Fitting a minibinder to a VRR-NUC domain

How can a small helical protein cover a surface where greasy side chains lie among charged ones, when burying the former is favorable and stripping water from the latter is costly? That is the problem this site poses for an 80-residue minibinder. The target is a VRR-NUC domain-containing protein from environmental samples. All structures here, and the outcomes judged from their interfaces, are computed rather than measured.

Target sequence: MDSHSEYELQVAVCKYLKYKYPNILFRSDLGGIRLTKGLAIKAKRIQHSKGFPDLFIYSQSKDKRYNGLAIELKAKDIFKKDGTLKKSEHLEHQQRVIDYLNVNNYYASFAVGFDEARTIIDNYL

Starting design: GPSKKLRRLRKALKKKVGQYFRTVRALKRADALDDRYKAAGKKRKAERADRRSIRLILRILHIERQILKIEQAIEREEAQ

Co-folded model of the target and the binder:
């Protein structure tokens, strides 16, 4: 059930990227939609690895501060009312990956739902 | 035959692809160790394996960017 909702979100975000940013190279859990031929084959080996980003855009940010964009797509809210993550080892691991990427010149974030993902992508590109 | 530049790019690509696969295998090993140490209650070892897996994710992304740049350079050279 939960993976079904995230699947539909991933489809919607990938369609948006193809429509609005037709020349952007990216990889998703749906299987390397806009990669070079050789990289698409290689990327499939790690698509289901623990903590690896659901969606990765290989372009530098518009302001050139970041070397790529990593998004962890979530169909459901992942935060408590106080703004901290819900208690989940999976979410906490993903947050540690996000934190590490952000201090190493990759922009990385969760996105809860399509509108959040779209806003992050549009601001980055 | 292919230009000297194209030969060097293809050699660099082969090297980076090797690095990619070795790094992916290392990530899978770190994840397996993390799972095993958690199951055994070995918290500090699990934390070390977790930190290593995270460093390897960054390295894989970096290698993917390098492969992409080399492939684009090969494409440009082949178009001449």
């Amino acid at each position: 059930m939960d993976s079904h909702s995230e699947y539909e979100l991933q489809v919607a975000v990938c369609k948006y990227l193809k429509y609005k940013y037709p020349n952007i190279l990216f990889r998703s859990d749906l299987g390397g939609i806009r990669l070079t031929k050789g990289l698409a084959i290689k990327a499939k080996r790690i698509q289901h690895s623990k903590g690896f980003p659901d969606l990765f855009i290989y372009s530098q940010s518009k302001d050139k501060r970041y070397n790529g964009l990593a998004i962890e797509l979530k169909a459901k809210d992942i935060f408590k009312k106080d703004g901290t993550l819900k208690k989940s080892e999976h979410l906490e691991h993903q947050q540690r990956v996000i934190d590490y990427l952000n201090v190493n010149n990759y922009y990385a974030s969760f996105a809860v739902g399509f509108d959040e993902a779209r806003t992050i992508i549009d601001n980055y590109l | 035959g292919p230009s000297k530049k194209l030969r060097r790019l293809r050699k660099a690509l082969k090297k980076k692809v090797g690095q990619y696969f070795r790094t992916v295998r290392a990530l899978k090993r770190a994840d397996a160790l993390d799972d095993r140490y958690k199951a055994a209650g070995k918290k500090r070892k699990a934390e070390r394996a977790d930190r290593r897996s995270i460093r390897l994710i960054l390295r894989i992304l970096h290698i993917e960017r390098q492969i992409l740049k080399i492939e684009q350079a090969i494409e440009r050279e082949e178009a001449q």

Every substitution is made in the binder, on the running best, which is initially the starting design.

What happens with F21→E and L68→R together? In helix 1, F21 rests against target R45, while in helix 2, L68 nestles among target L25, T36, L39 and Y58. The variant underperforms badly in silico, and no reliable complex emerges. Arginine probably suits that largely nonpolar patch poorly, though either substitution could be responsible.

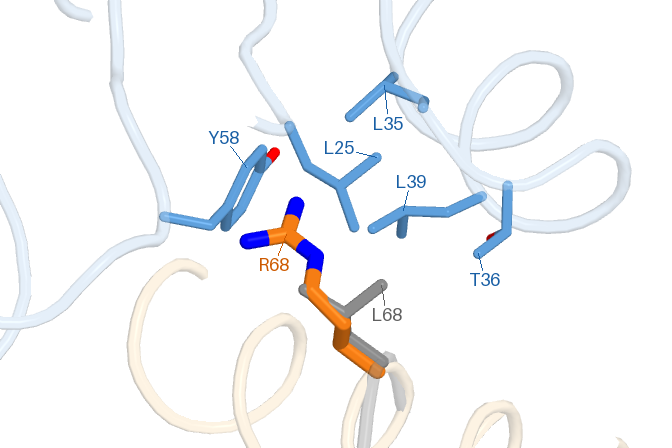
L68→R laid onto the earlier pose, with the old side chain gray, the new one orange and target L25, L35, T36, L39 and Y58 blue. Dashes in these pictures mark polar contacts in a single prediction; the description keeps to bonds found in a majority of the models.

Do V17→I and E75→A matter? V17 touches target K42, and E75 has no consistent partner. Predicted binding is about unchanged. Isoleucine meets the same lysine and alanine remains unengaged, so the extra carbon at position 17 seems to add little.

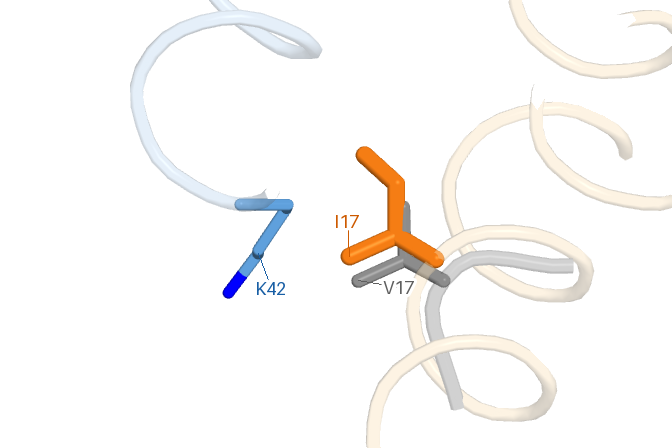
V17→I beside target K42.

How do two aromatics, R55→W and E64→Y, fare in helix 2? R55 lies against target Y100. E64 forms a salt bridge with target R27, touches target L39 and hydrogen-bonds to target Y58. The pair is predicted to impair binding severely, leaving the binder's placement uncertain. Losing the salt bridge is one plausible cause, and added bulk another.

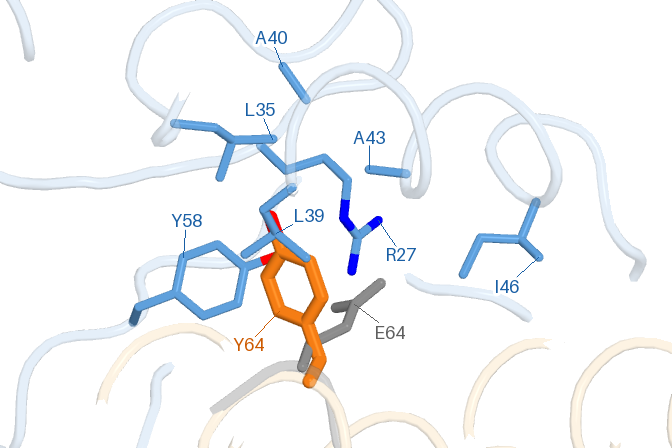
E64→Y laid onto the earlier pose, near target R27, L39 and Y58.

What if V17→Q puts a polar group where valine meets target K42? The variant ties with the running best in silico. Glutamine keeps that contact, while target L39 trades binder L68 for binder I67. Position 17 appears tolerant.

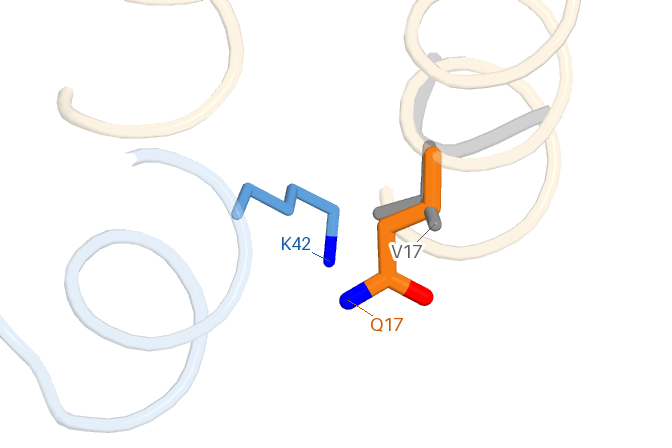
V17→Q beside target K42.

What does F21→K do in place of the ring against target R45? Predicted binding falls sharply, with no dependable pose. The likely reason is repulsion between the new lysine and target K42 and R45.

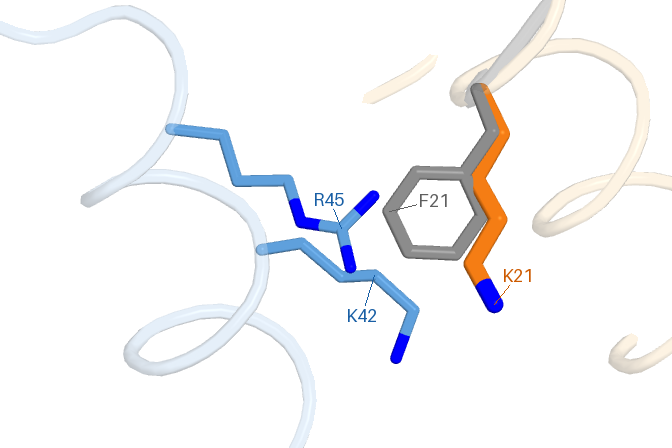
F21→K laid onto the earlier pose, near target K42 and R45.

L61, in helix 2, sits against target F52, F56 and L101, so what follows from L61→E? It greatly underperforms in silico and cannot be placed with confidence. A carboxylate among these hydrophobic residues would presumably shed its water with little compensation.

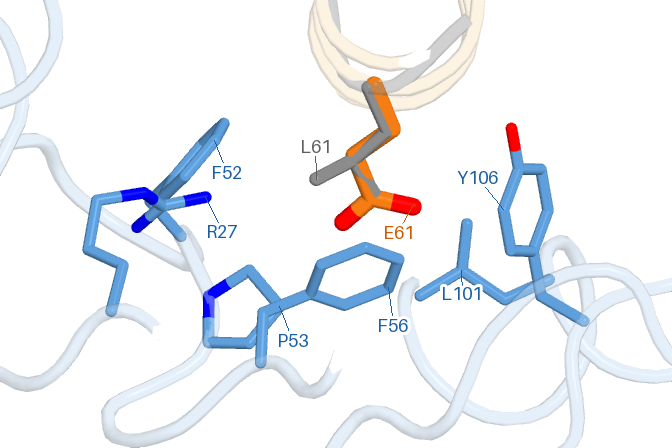
L61→E laid onto the earlier pose, near target F52, F56 and L101.

What comes of F21→S with D31→E, where the old residues touch target R45 and K50 respectively? Modelled binding stays about level. Serine only grazes target K42, while glutamate hydrogen-bonds to target S49 and the backbone of target K50. Binder Y20 loses its hydrogen bond to the backbone of target K42, so gains and losses may cancel.

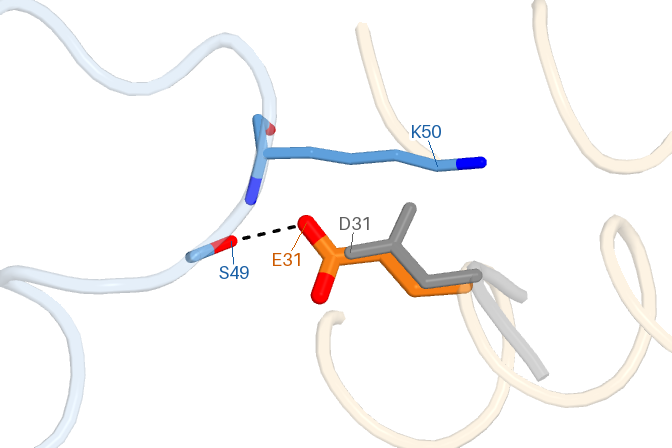
D31→E beside target S49 and K50.

How does L58→T fare where leucine fits among target Y100, L101, N104 and Y106? It is predicted to impair binding greatly, and no convincing complex forms. Threonine is shorter, more polar and less comfortable in a helix, and probably cannot fill this hollow.

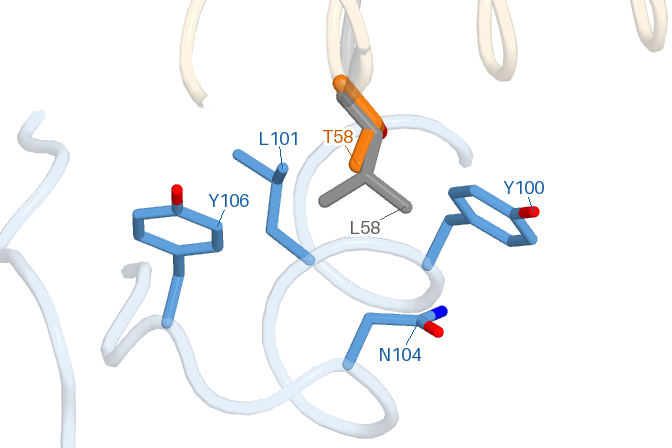
L58→T laid onto the earlier pose, among target Y100, L101, N104 and Y106.

What about L27→K in helix 1, where leucine just brushes target S49? The variant outperforms the starting design in silico and becomes the running best. Lysine hydrogen-bonds to the backbone of target K50, and binder I60 and L61 gain contacts with target I46 and Y106 respectively, although binder D31 slips off target K50. A long hydrogen-bond donor seems better matched to this polar loop than leucine.

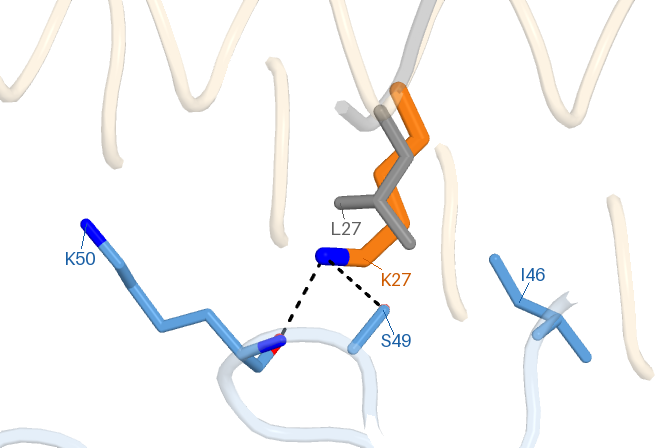
L27→K near target I46, S49 and K50.

What is the effect of E64→Q, which keeps the shape but removes the charge next to target R27, L39 and Y58? Predicted binding is much weaker. The binder shifts, and glutamine finds no lasting partner. This suggests that the salt bridge helps hold helix 2 in place.

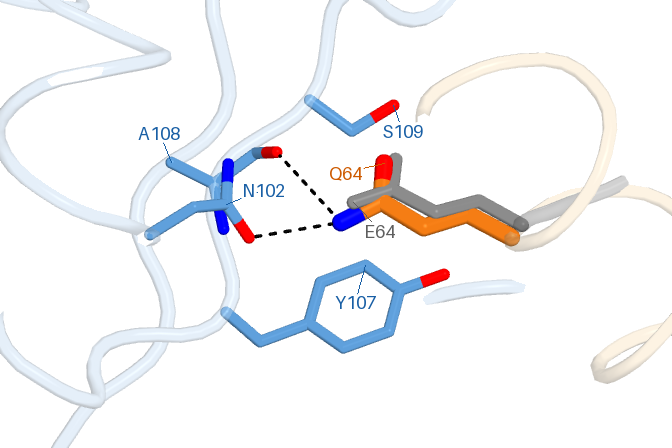
E64→Q with the old binder laid onto the new pose, near target N102, Y107, A108 and S109.

Suppose K27→P replaces the lysine bonded to the backbone of target K50, and L61→H replaces the leucine against target F52, F56, L101 and Y106: what results? The variant underperforms heavily in silico. In a shifted pose, proline touches target I46, histidine meets target R27, F52 and F56 and hydrogen-bonds to target Q47, and helix 1 loses contacts with target K42. Proline may distort the helix, histidine may be too polar, or both.

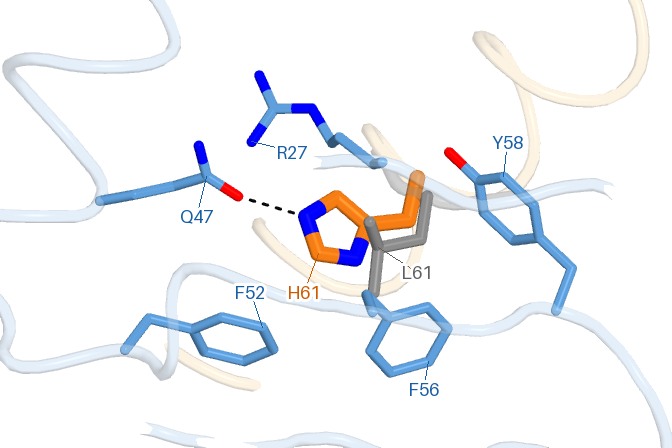
L61→H with the old binder laid onto the new pose, near target R27, Q47, F52 and F56.

What do E64→N and I67→A do, shortening the partner of target R27 and a neighbor of target L39? They are predicted to impair binding substantially. Asparagine keeps a hydrogen bond to target Y58 but has no salt bridge, and alanine scarcely reaches target L39. Helix 1 also loses contacts with target K42 and R45. The missing charge is again a suspect, alongside the lost packing.

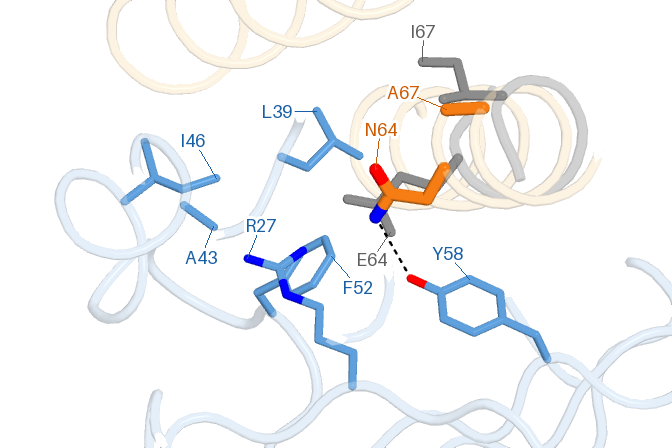
E64→N and I67→A near target R27, L39 and Y58.

How do K27→S and K38→Q compare with the two lysines? K27 bonds to the backbone of target K50, while K38 pairs with target E89 but lies near the like charge of target K50. The variant underperforms in silico. Serine hydrogen-bonds to target S49 instead, and glutamine hardly meets target E89. Any relief from repulsion apparently fails to repay the lost interactions.

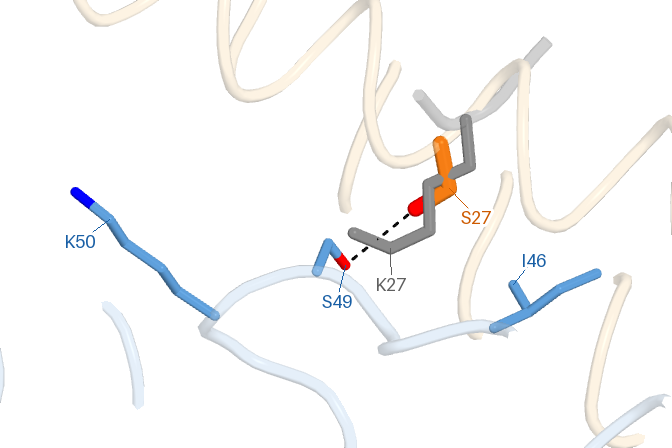
K27→S near target I46, S49 and K50.

Does R55→K change anything where arginine leans on target Y100? Computed binding is much the same. Lysine lies against that ring too, suggesting that either long side chain can supply the contact.

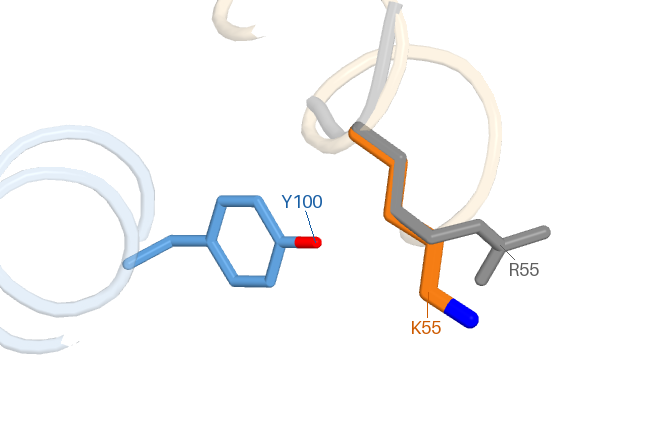
R55→K beside target Y100.

What happens when V24→D replaces a contact with target I46, and K27→R replaces the donor to the backbone of target K50? A large loss of binding is predicted. Aspartate only skims target I46, the new arginine has no stable partner, and binder V17 and Y20 leave target K42. Charge beside a hydrophobic residue and the lost hydrogen bond could both contribute.

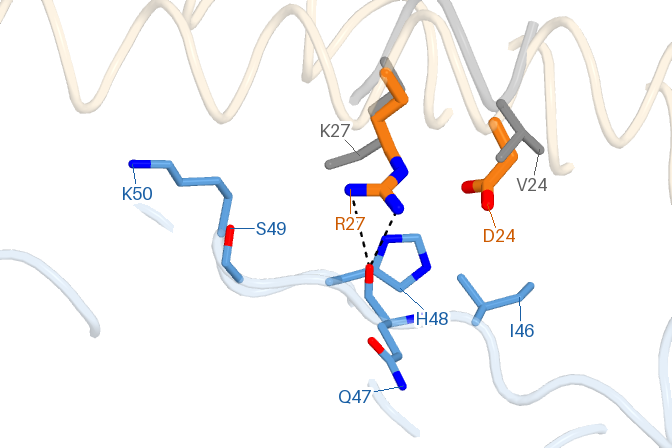
K27→R and V24→D near target I46, S49 and K50.

What about F21→E with R65→N? F21 now touches target K42 and R45, while R65 lies against target N67 and Y106 and hydrogen-bonds to the former's backbone. The pair is predicted to improve binding, and both substitutions join K27 in the running best. Glutamate forms a salt bridge with target K42, and asparagine keeps the backbone bond while adding a hydrogen bond to target Y106. Neither can be credited alone, but the result points to L68→R as the likelier problem in the first variant.

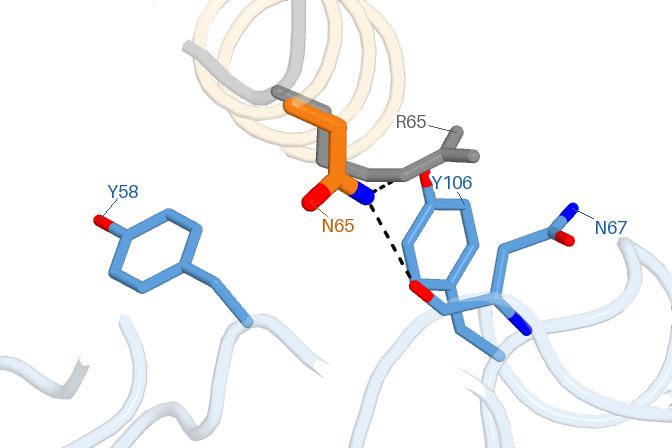
R65→N near target Y58, N67 and Y106.

Since E64 touches target L39 and Y58 as well as pairing with target R27, how does the hydrophobic E64→L fare? In silico it underperforms by a wide margin. Leucine still touches target Y58 but offers neither salt bridge nor hydrogen bond, and binder L68 loses target T36. Every replacement tried here removes the negative charge, which is probably what this position needs.

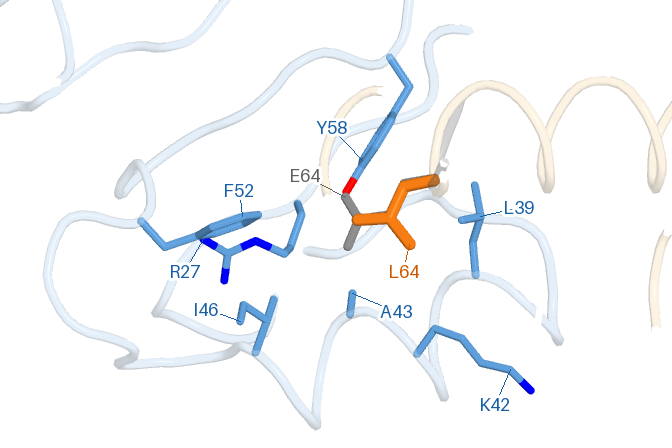
E64→L near target R27, L39 and Y58.

What results from L61→W with H62→A? L61 occupies the cluster of target F52, F56, L101 and Y106, and H62 only grazes that tyrosine. Predicted binding drops steeply. Tryptophan reaches target Y58, G68, L69 and A70 but gives up target F52, and binder N65 loses its hydrogen bonds. The large ring may unseat its neighbors, although the alanine's part is not isolated.

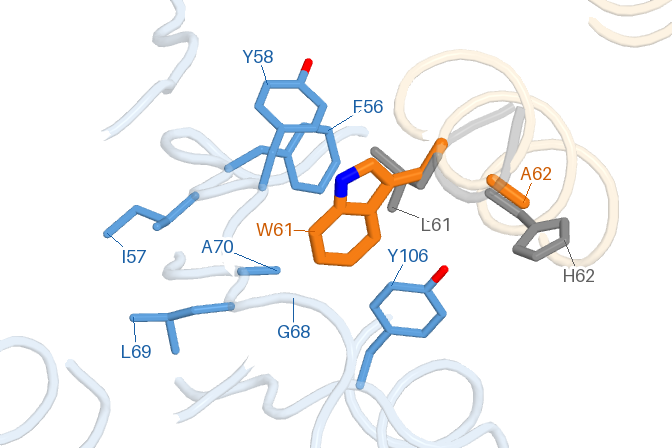
L61→W and H62→A near target F56, Y58, G68, L69, A70 and Y106.

What does D50→N do in helix 2, where aspartate hydrogen-bonds to target H93 and forms a salt bridge with target R96? It underperforms severely in silico, with no trustworthy pose. Asparagine is nearly the same size, so the lost charge is the likely cause.

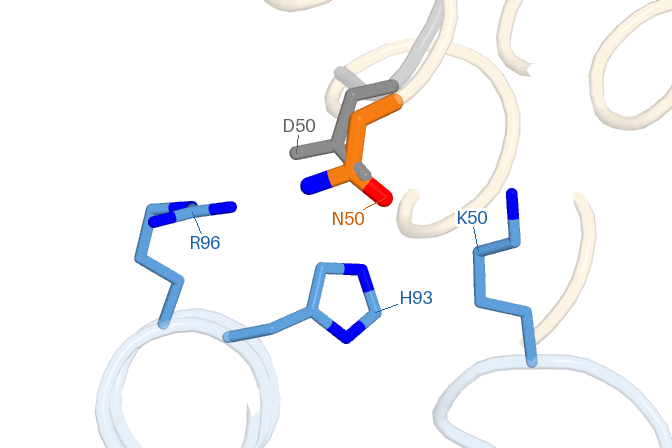
D50→N laid onto the earlier pose, near target K50, H93 and R96.

The best design overall carries F21→E, L27→K and R65→N. It outperforms the start in silico, and its interface is predicted with confidence.

Final design: GPSKKLRRLRKALKKKVGQYERTVRAKKRADALDDRYKAAGKKRKAERADRRSIRLILRILHIENQILKIEQAIEREEAQ

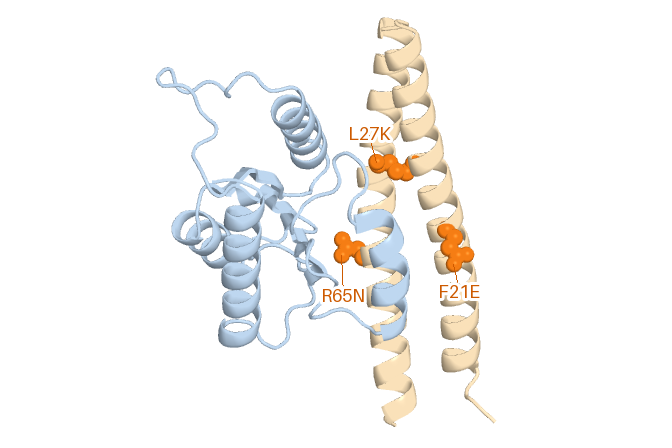
The final complex, with the target pale blue, the binder pale orange and side chains that differ from the start as orange spheres.

The predictions favor a hydrophobic stripe along helix 2, formed by binder I54, I57, L58, I60, L61 and L68. Leucine suits positions 58 and 61, against target F52, F56, Y100, L101 and Y106, and probably position 68 as well. Two carboxylates appear to anchor the stripe, binder D50 at target R96 and binder E64 at target R27, and even their matching amides fare poorly.

Around this core, the favored design has lysine at binder position 27 reaching the backbone of target K50, valine at 24 against target I46, and the combination of glutamate at 21 facing target K42 with asparagine at 65 bonding to target N67 and Y106. Binder positions 17 and 55 tolerate modest changes. The predictions argue against lysine at 21, neutralizing either anchor, and putting polar, charged or oversized side chains into the hydrophobic stripe.